Designing a minibinder against a nuclear transport factor 2 family protein

A site that mixes oily side chains, charged groups and exposed loop backbone poses a double problem. A binder must cover the nonpolar surface while supplying partners for the polar groups it takes away from water. The target here, a nuclear transport factor 2 family protein from the TACK group of archaea, offered such a site to a helical minibinder of 90 residues. All structures and outcomes were computed, and none was tested by experiment.

Target sequence: MEQSIKSSSEPAMKYFDHWSKKEYQASAKYLAENLSFKGPIDTFNNSKDYLQAISRLAPIVVEVRKKKTFVDENDACFVYDLVTSTSAGTVPCAEWIHSEQGKVKSIQVFFDARPFAAMFAHK

Starting binder: SEELKDEIYDLREEAREAHERKFREGGKYVSNGIFSQALLLLAIAHELNENDEAKLEKIKGLAKRLVAAVEAGDEAEVNAIADEAVELIQ

This is the structural model for those sequences.
């Protein structure tokens, strides 16, 4: 009992800290190979494709501005602003991370995708 | 030029339409995550280089390749296109 809370949520905390600093290789060891990622734009069903996607976007990420973190036994929710150098600007995000057996097993991120949809519109 | 920018928009739309059609048809297609990532990177590259004709010509070439890769269900080529687009947003 006394060990479950620390070990259950630690992978999420470690993953998010590395990810927010653009340390993608270091973040990878906390992800289950069969990670489920869901976002408003993309879904991925393994950590390899997910890590490739987030590393490709690194050049337009100015800052991950942390605001608030909620943690319980197997779940963490990170509230933050994603500051970008694109016309989408600063994007408020909430990210729910679920861990199992010492690994991040699923990630779901919530944000308003409409600024990104405008990038696809013909002017 | 305005014409070049319009051509790129048209090609990006063509790629999206082809992907939706290939997904509906079943069979060999590029996974939604891989396609969505490549299209997003191309859109960002287009936006950031709107005043650079040489880079816009490169983006047009990538968009044409993306249409062809989607039609062929060629995920490796879509990933290569994504990597080249990243070079244009740095």
């Amino acid at each position: 009992m006394e060990q479950s809370i620390k070990s259950s949520s630690e992978p999420a905390m470690k993953y998010f800290d590395h990810w927010s600093k653009k340390e993608y290789q270091a973040s990878a060891k906390y992800l289950a190979e069969n990670l489920s990622f869901k976002g408003p734009i993309d879904t991925f069903n393994n950590s390899k494709d997910y890590l490739q996607a987030i590393s490709r976007l690194a050049p337009i990420v100015v800052e991950v501005r942390k605001k608030k973190t909620f943690v319980d036994e197997n779940d963490a929710c990170f509230v933050y602003d994603l500051v970008t150098s694109t016309s989408a600007g600063t994007v408020p995000c909430a990210e729910w991370i679920h861990s199992e057996q010492g690994k991040v097993k699923s990630i779901q991120v919530f944000f308003d995708a409409r600024p990104f949809a405008a990038m696809f519109a013909h002017k | 030029s305005e014409e070049l920018k319009d051509e790129i928009y048209d090609l990006r739309e063509e790629a999206r339409e082809a992907h939706e059609r290939k997904f509906r048809e079943g069979g060999k297609y590029v996974s939604n995550g891989i396609f969505s990532q490549a299209l997003l990177l191309l859109a960002i590259a287009h936006e950031l280089n709107e005043n650079d004709e040489a880079k816009l010509e490169k983006i047009k070439g990538l968009a044409k390749r993306l249409v062809a890769a989607v039609e062929a269900g060629d995920e490796a080529e879509v990933n290569a296109i994504a990597d080249e687009a990243v070079e244009l947003i740095q």

The binder's second helix ran across the site. Its Leu39, Leu40 and Ala43 lay against target Phe120, while Leu40 also reached target Leu57 and Ile44 met target Ile60 and Thr86. The fourth helix flanked target Arg56, and the first approached the target's C-terminal end. In each round, a script made replacements in the best binder so far, called the parent, and only an improvement was carried forward.

The first round changed Glu47 to Arg. The glutamate, on the second helix, had rested on target Ser87, hydrogen bonding to its side chain and backbone. Computationally, the variant bound less favorably than the parent. The arginine turned to target His122 and bonded to its backbone. The first helix gained contacts, but binder Leu39 left target Phe120 and binder Ile44 left target Thr86. Arginine cannot accept hydrogen bonds as a carboxylate does, which probably explained its departure from the serine.

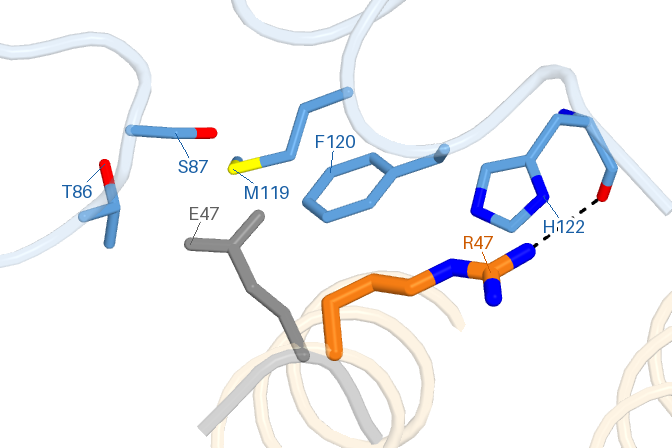
Glu47 to Arg near target Ser87 and His122, with the old side chain in gray, the new one in orange and target residues in blue. Dashes in these pictures mark polar contacts in a single prediction; the text counts only contacts that most of the models share.

Round two replaced Gly33 with Tyr on the same helix, where the glycine had only grazed target Thr43 and Phe44. This was predicted to leave binding about the same. The tyrosine lay against target Phe44, but the added aromatic contact apparently brought no net benefit.

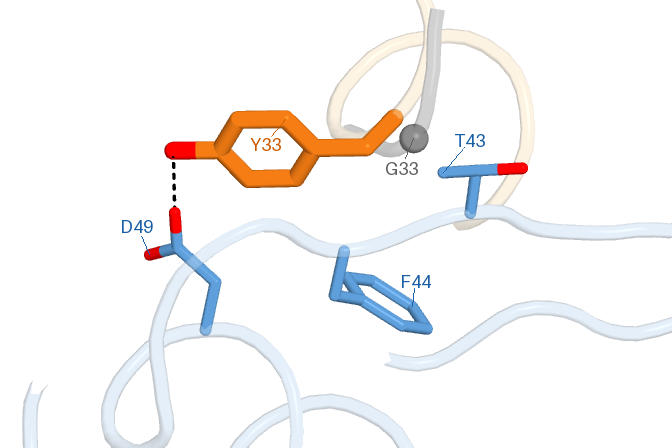
Gly33 to Tyr beside target Thr43, Phe44 and Asp49.

In round three the change was Leu41 to Phe, at a second-helix position resting on target Arg56. The modelled outcome was a decline. The ring reached target Leu57 as well, but binder Leu40 lost its contact there, and binder Gln37 traded its bond to the target Ala53 backbone for bonds to target Asp42 and Arg56. The larger side chain seemed to unsettle its neighbors.

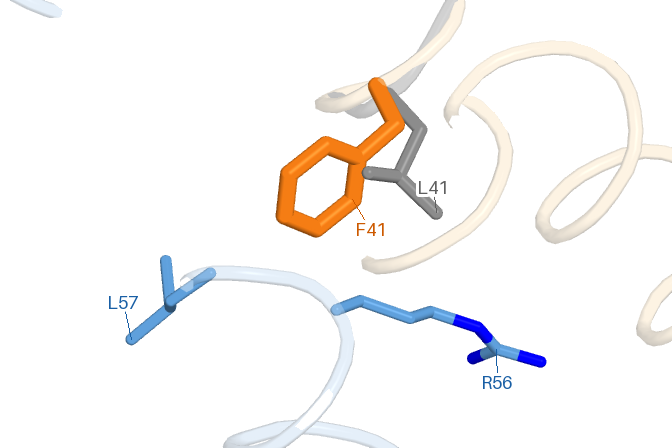
Leu41 to Phe beside target Arg56 and Leu57.

Round four combined Glu47 to Gln with Ile89 to Gln. The glutamate had held target Ser87, and the isoleucine, on the fourth helix, had brushed target Pro59 and Ile60. In the calculation, this binder compared unfavorably with the parent. Gln47 kept the serine bonds and reached target Met119, while Gln89 settled on target Pro59. These contacts did not explain the decline, and neither replacement could be singled out.

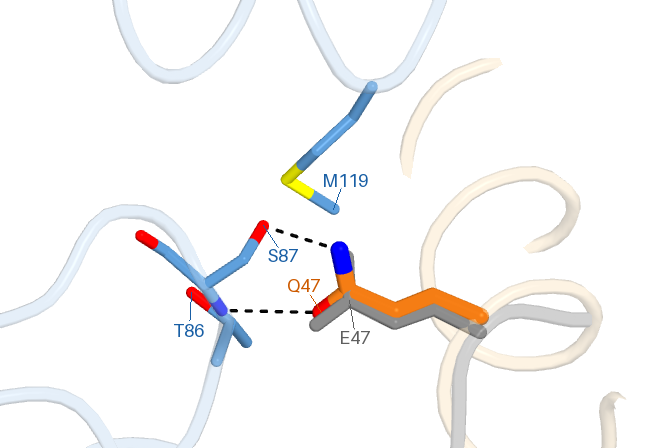
Glu47 to Gln near target Thr86, Ser87 and Met119.

Round five changed Leu48 to Trp, further along the second helix, where the leucine had made glancing contact with target Ile60 and Ser85. The result was predicted to be an essentially unchanged binder. Tryptophan only skimmed target Ser85, so its large ring presumably found little to cover. Elsewhere, binder Ser36 and Gln37 gained contacts while Leu40 lost target Leu57.

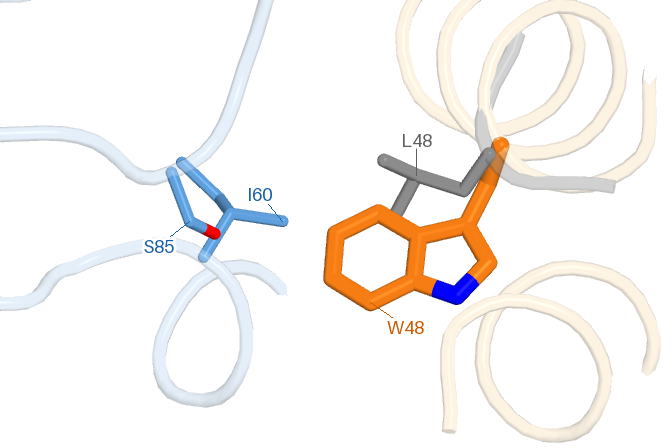
Leu48 to Trp near target Ile60 and Ser85.

The sixth replacement was Asp83 to Glu, at the fourth-helix residue that formed a salt bridge with target Arg56. Computed binding showed no real change. Glutamate kept the bridge and also leaned on the arginine, although binder Ile44 lost target Thr86. Either acid seemed able to reach this flexible, positively charged partner.

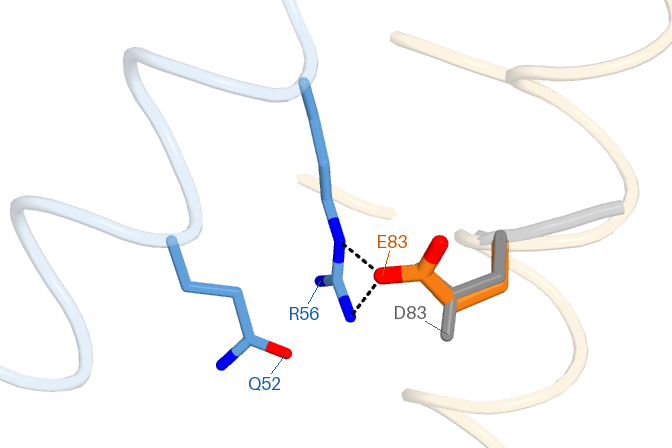
Asp83 to Glu beside target Gln52 and Arg56.

Round seven paired Asn32 to Gln with Leu48 to Lys, toward opposite ends of the second helix. The asparagine had no lasting target contact, and the leucine only brushed target Ile60 and Ser85. Computationally, this variant bound far more favorably, and it became the parent. Gln32 hydrogen bonded to the backbone of target Ile41 and Thr43 and lay against Asp42. Lys48 bonded to the side chain and backbone of target Ser85, and binder Gln37 now rested on target Arg56.

Loops often leave backbone groups free to pair, and long polar side chains can reach them. The helix had plausibly gained an anchor at each end, though the credit could not be divided between the replacements.

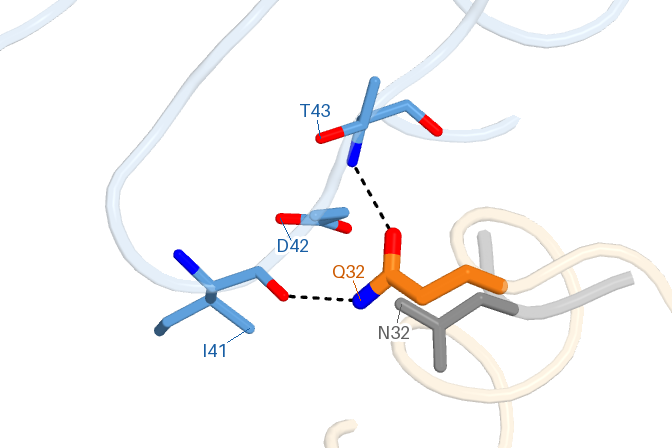
Asn32 to Gln beside target Ile41, Asp42 and Thr43.

Round eight changed Leu39 to Phe, at a second-helix position lying against target Phe120. The prediction put this binder level with its parent. Phenylalanine met the same target ring, suggesting that leucine already provided enough nonpolar cover.

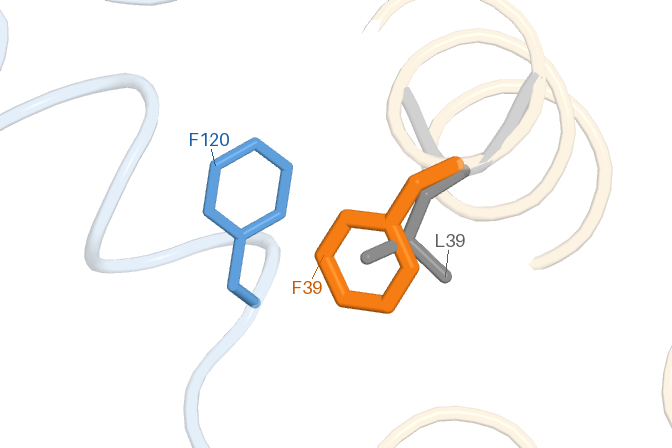
Leu39 to Phe next to target Phe120.

In round nine the replacement was Ile34 to His. The isoleucine, early in the second helix, had been in slight contact with target Phe44 and Asp49. Predicted binding declined. Histidine touched them just as lightly, but binder Gln32 lost its bonds to the target Ile41 and Thr43 backbone. A backbone-to-backbone bond that the parent made between binder Gly33 and target Thr43 also disappeared. The harm probably came through these neighbors.

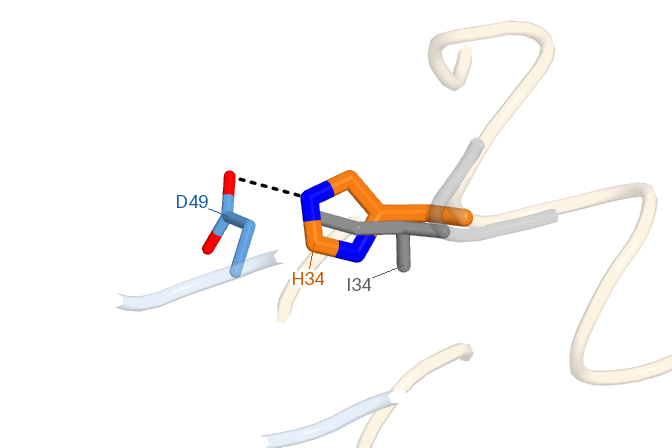
Ile34 to His near target Asp49.

Round ten combined Asp10 to Glu, on the first helix, with Ile34 to Tyr. The aspartate had grazed target His122, and the isoleucine target Phe44 and Asp49. The modelled variant bound less well than the parent. Glu10 remained peripheral, while Tyr34 lay against target Asp49 and hydrogen bonded to it. The same bonds from binder Gln32 and Gly33 vanished again. That resemblance pointed toward the ring at position 34, without clearing Glu10.

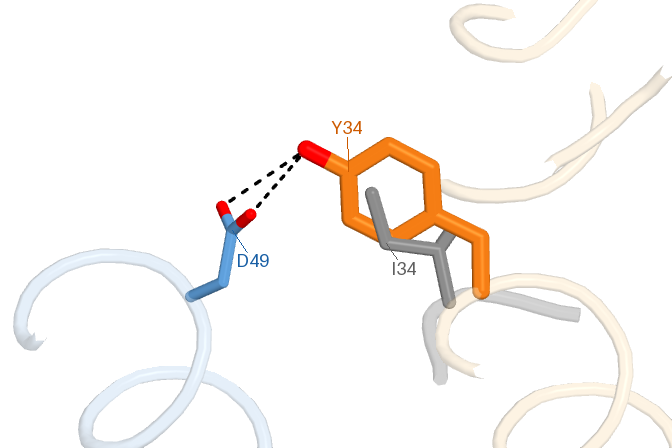
Ile34 to Tyr near target Asp49.

Round eleven changed Gln37 to Asn in the middle of the second helix. The glutamine had rested on target Ala53 and Arg56 and bonded to the Ala53 backbone. The replacement was predicted to make a better binder, which became the parent. Asparagine kept its hold on target Ala53 and hydrogen bonded to Arg56, while binder Leu41 gained contact with target Leu57. An amide can both donate and accept hydrogen bonds, and the shorter one probably let the helix sit more snugly.

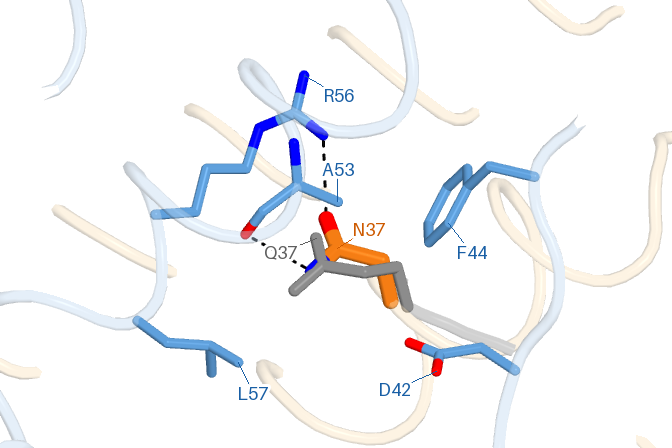
Gln37 to Asn among target Asp42, Phe44, Ala53, Arg56 and Leu57.

The twelfth round changed Arg16 to Met, at a first-helix position with no persistent target contact. The computed outcome was no appreciable change. Methionine also stayed clear of the target, so the position apparently mattered little, although binder Asn79 drew against target Arg56.

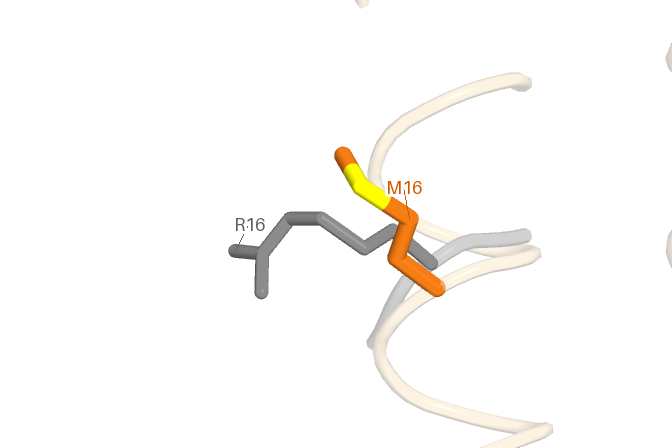
Arg16 to Met, with no target residue close enough to be drawn.

Round thirteen joined Asn37 to Ser with Val86 to Ile. The asparagine had linked target Ala53 and Arg56, and the valine, on the fourth helix, had leaned on that arginine. Computationally, this binder fared far worse than the parent. Ile86 still met target Arg56, but Ser37 only skimmed target Asp42 and Ala53. Despite gains elsewhere, binder Leu40, Ile44 and Glu47 lost their packing against target Leu57, Ile60 and Ser87, respectively. Serine was probably too short to replace the amide, though the bulkier Ile86 may have contributed.

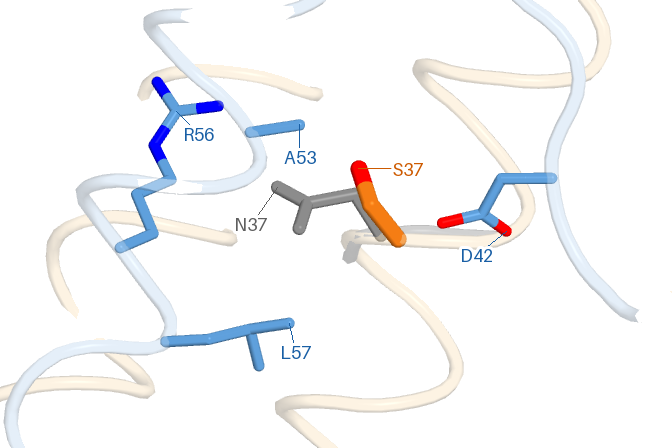
Asn37 to Ser near target Asp42, Ala53, Arg56 and Leu57.

Round fourteen paired Ser36 to Asn with Glu47 to Gln, both on the second helix. The serine had bonded to the backbone of target Ile41, and the glutamate to target Ser87. The prediction was a poorer binder. Asn36 preserved its bond, but Gln47 kept only the bond to the Ser87 side chain, and binder Gln32 lost contacts across target Ile41, Asp42 and Thr43. Both ends of the helix seemed to loosen, so either replacement could have been responsible.

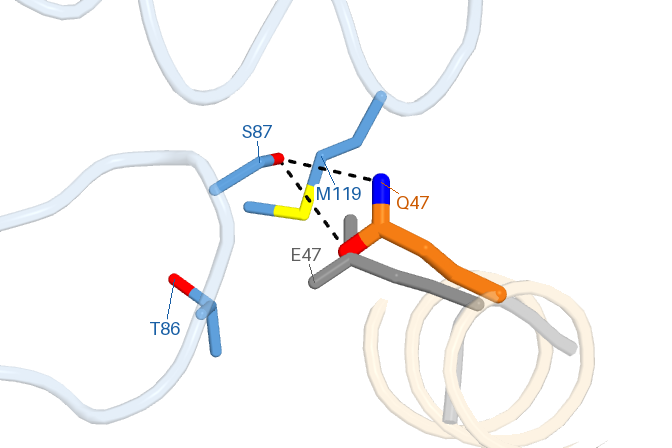
Glu47 to Gln beside target Thr86, Ser87 and Met119.

In round fifteen the changes were Ile34 to Thr and Ile89 to Val. The former isoleucine had brushed target Phe44 and Asp49, the latter target Pro59 and Ile60. Modelled binding was about unchanged. Val89 settled against both its neighbors, Thr34 grazed target Phe44, and binder Glu75 came near the like-charged target Asp49. The bonds from binder Gln32 and Gly33 survived, perhaps because threonine is compact and branched like isoleucine.

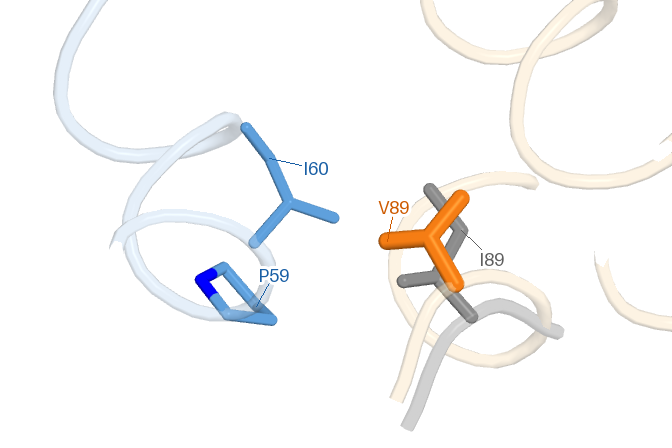
Ile89 to Val beside target Pro59 and Ile60.

Round sixteen changed Gly33 to Asp. In this parent, the glycine's backbone was hydrogen bonded to that of target Thr43. The variant was computed to bind much less favorably. Aspartate pressed against target Phe44, the backbone bond disappeared, and binder Gln32 lost contacts along the same loop. A side chain here probably blocked close approach, and a charge beside a nonpolar ring may have added to the cost. Tyrosine had been tolerated in round two, but that parent had no such bonds to lose.

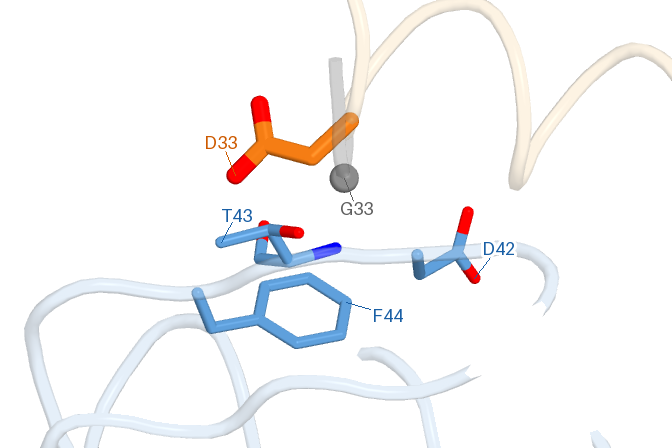
Gly33 to Asp beside target Asp42, Thr43 and Phe44.

Round seventeen made the Ile34 to His replacement in the parent carrying Asn37, where isoleucine still only grazed target Phe44 and Asp49. It was predicted to leave a poorer binder. This time histidine lay against target Asp49 and bonded to it, but binder Gln32 and Gly33 lost their bonds to the target Thr43 backbone, and Gln32 left target Asp42. The new bond apparently could not make up for the disturbed loop contacts.

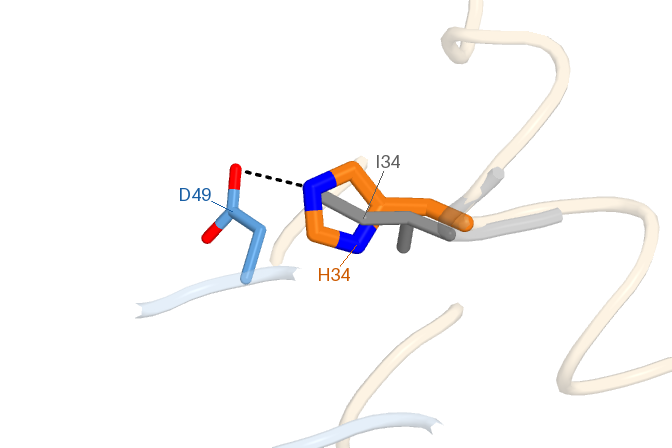
His34 in place of Ile34, near target Asp49.

Round eighteen combined Lys5 to Asp with Ser36 to Tyr. The lysine, on the first helix, had no regular target contact, while the serine bonded to the target Ile41 backbone. The calculated outcome was little or no change. Asp5 stayed away from the target, and Tyr36 lay against target Ile41 instead of bonding to it. Binder Gln32 lost its bond to the target Thr43 backbone, a loss that the new packing may have offset.

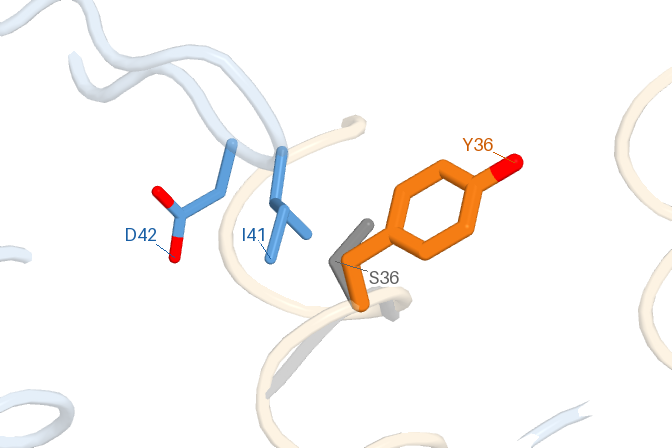
Ser36 to Tyr beside target Ile41 and Asp42.

The best design was the one from round eleven, carrying Asn32 to Gln, Gln37 to Asn and Leu48 to Lys. It was predicted to bind far better than the starting design, and its interface was modelled with confidence.

Final binder: SEELKDEIYDLREEAREAHERKFREGGKYVSQGIFSNALLLLAIAHEKNENDEAKLEKIKGLAKRLVAAVEAGDEAEVNAIADEAVELIQ

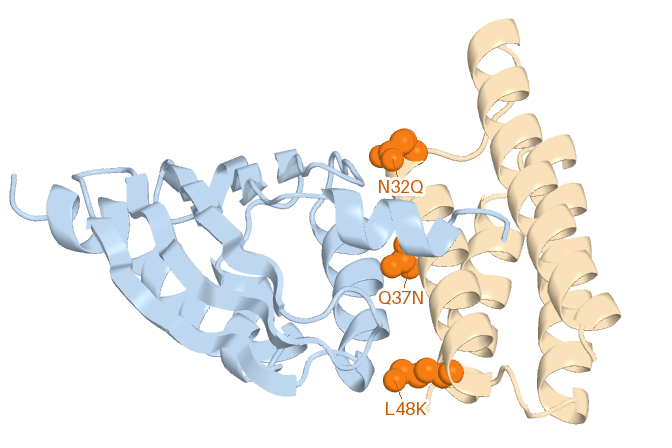
The final complex, with the target in pale blue, the binder in pale orange and the side chains that differ from the start as orange spheres.

For this target, the predictions favored a helix with a nonpolar middle and polar anchors at both ends. Binder Leu39, Leu40, Leu41, Ala43 and Ile44 covered the surface formed by target Leu57, Ile60 and Phe120. At one end, binder Gln32, Gly33 and Ser36 paired with the backbone of the target loop from Ile41 to Thr43. At the other, binder Glu47 and Lys48 held target Ser87 and Ser85. Between them, the short amide of binder Asn37 linked target Ala53 to Arg56, which also met binder Asn79, Ala82, Val86 and an acid of either length at position 83.

The predictions argued against arginine at binder position 47, phenylalanine at 41, aspartate at 33 and histidine at 34. Glutamine at 47, tyrosine at 34 and serine at 37 were also suspect, though each appeared only alongside another replacement. Above all, they favored leaving room for the hydrogen bonds to the target's loops, since extra bulk alone never improved modelled binding and new contacts often came at the expense of existing ones.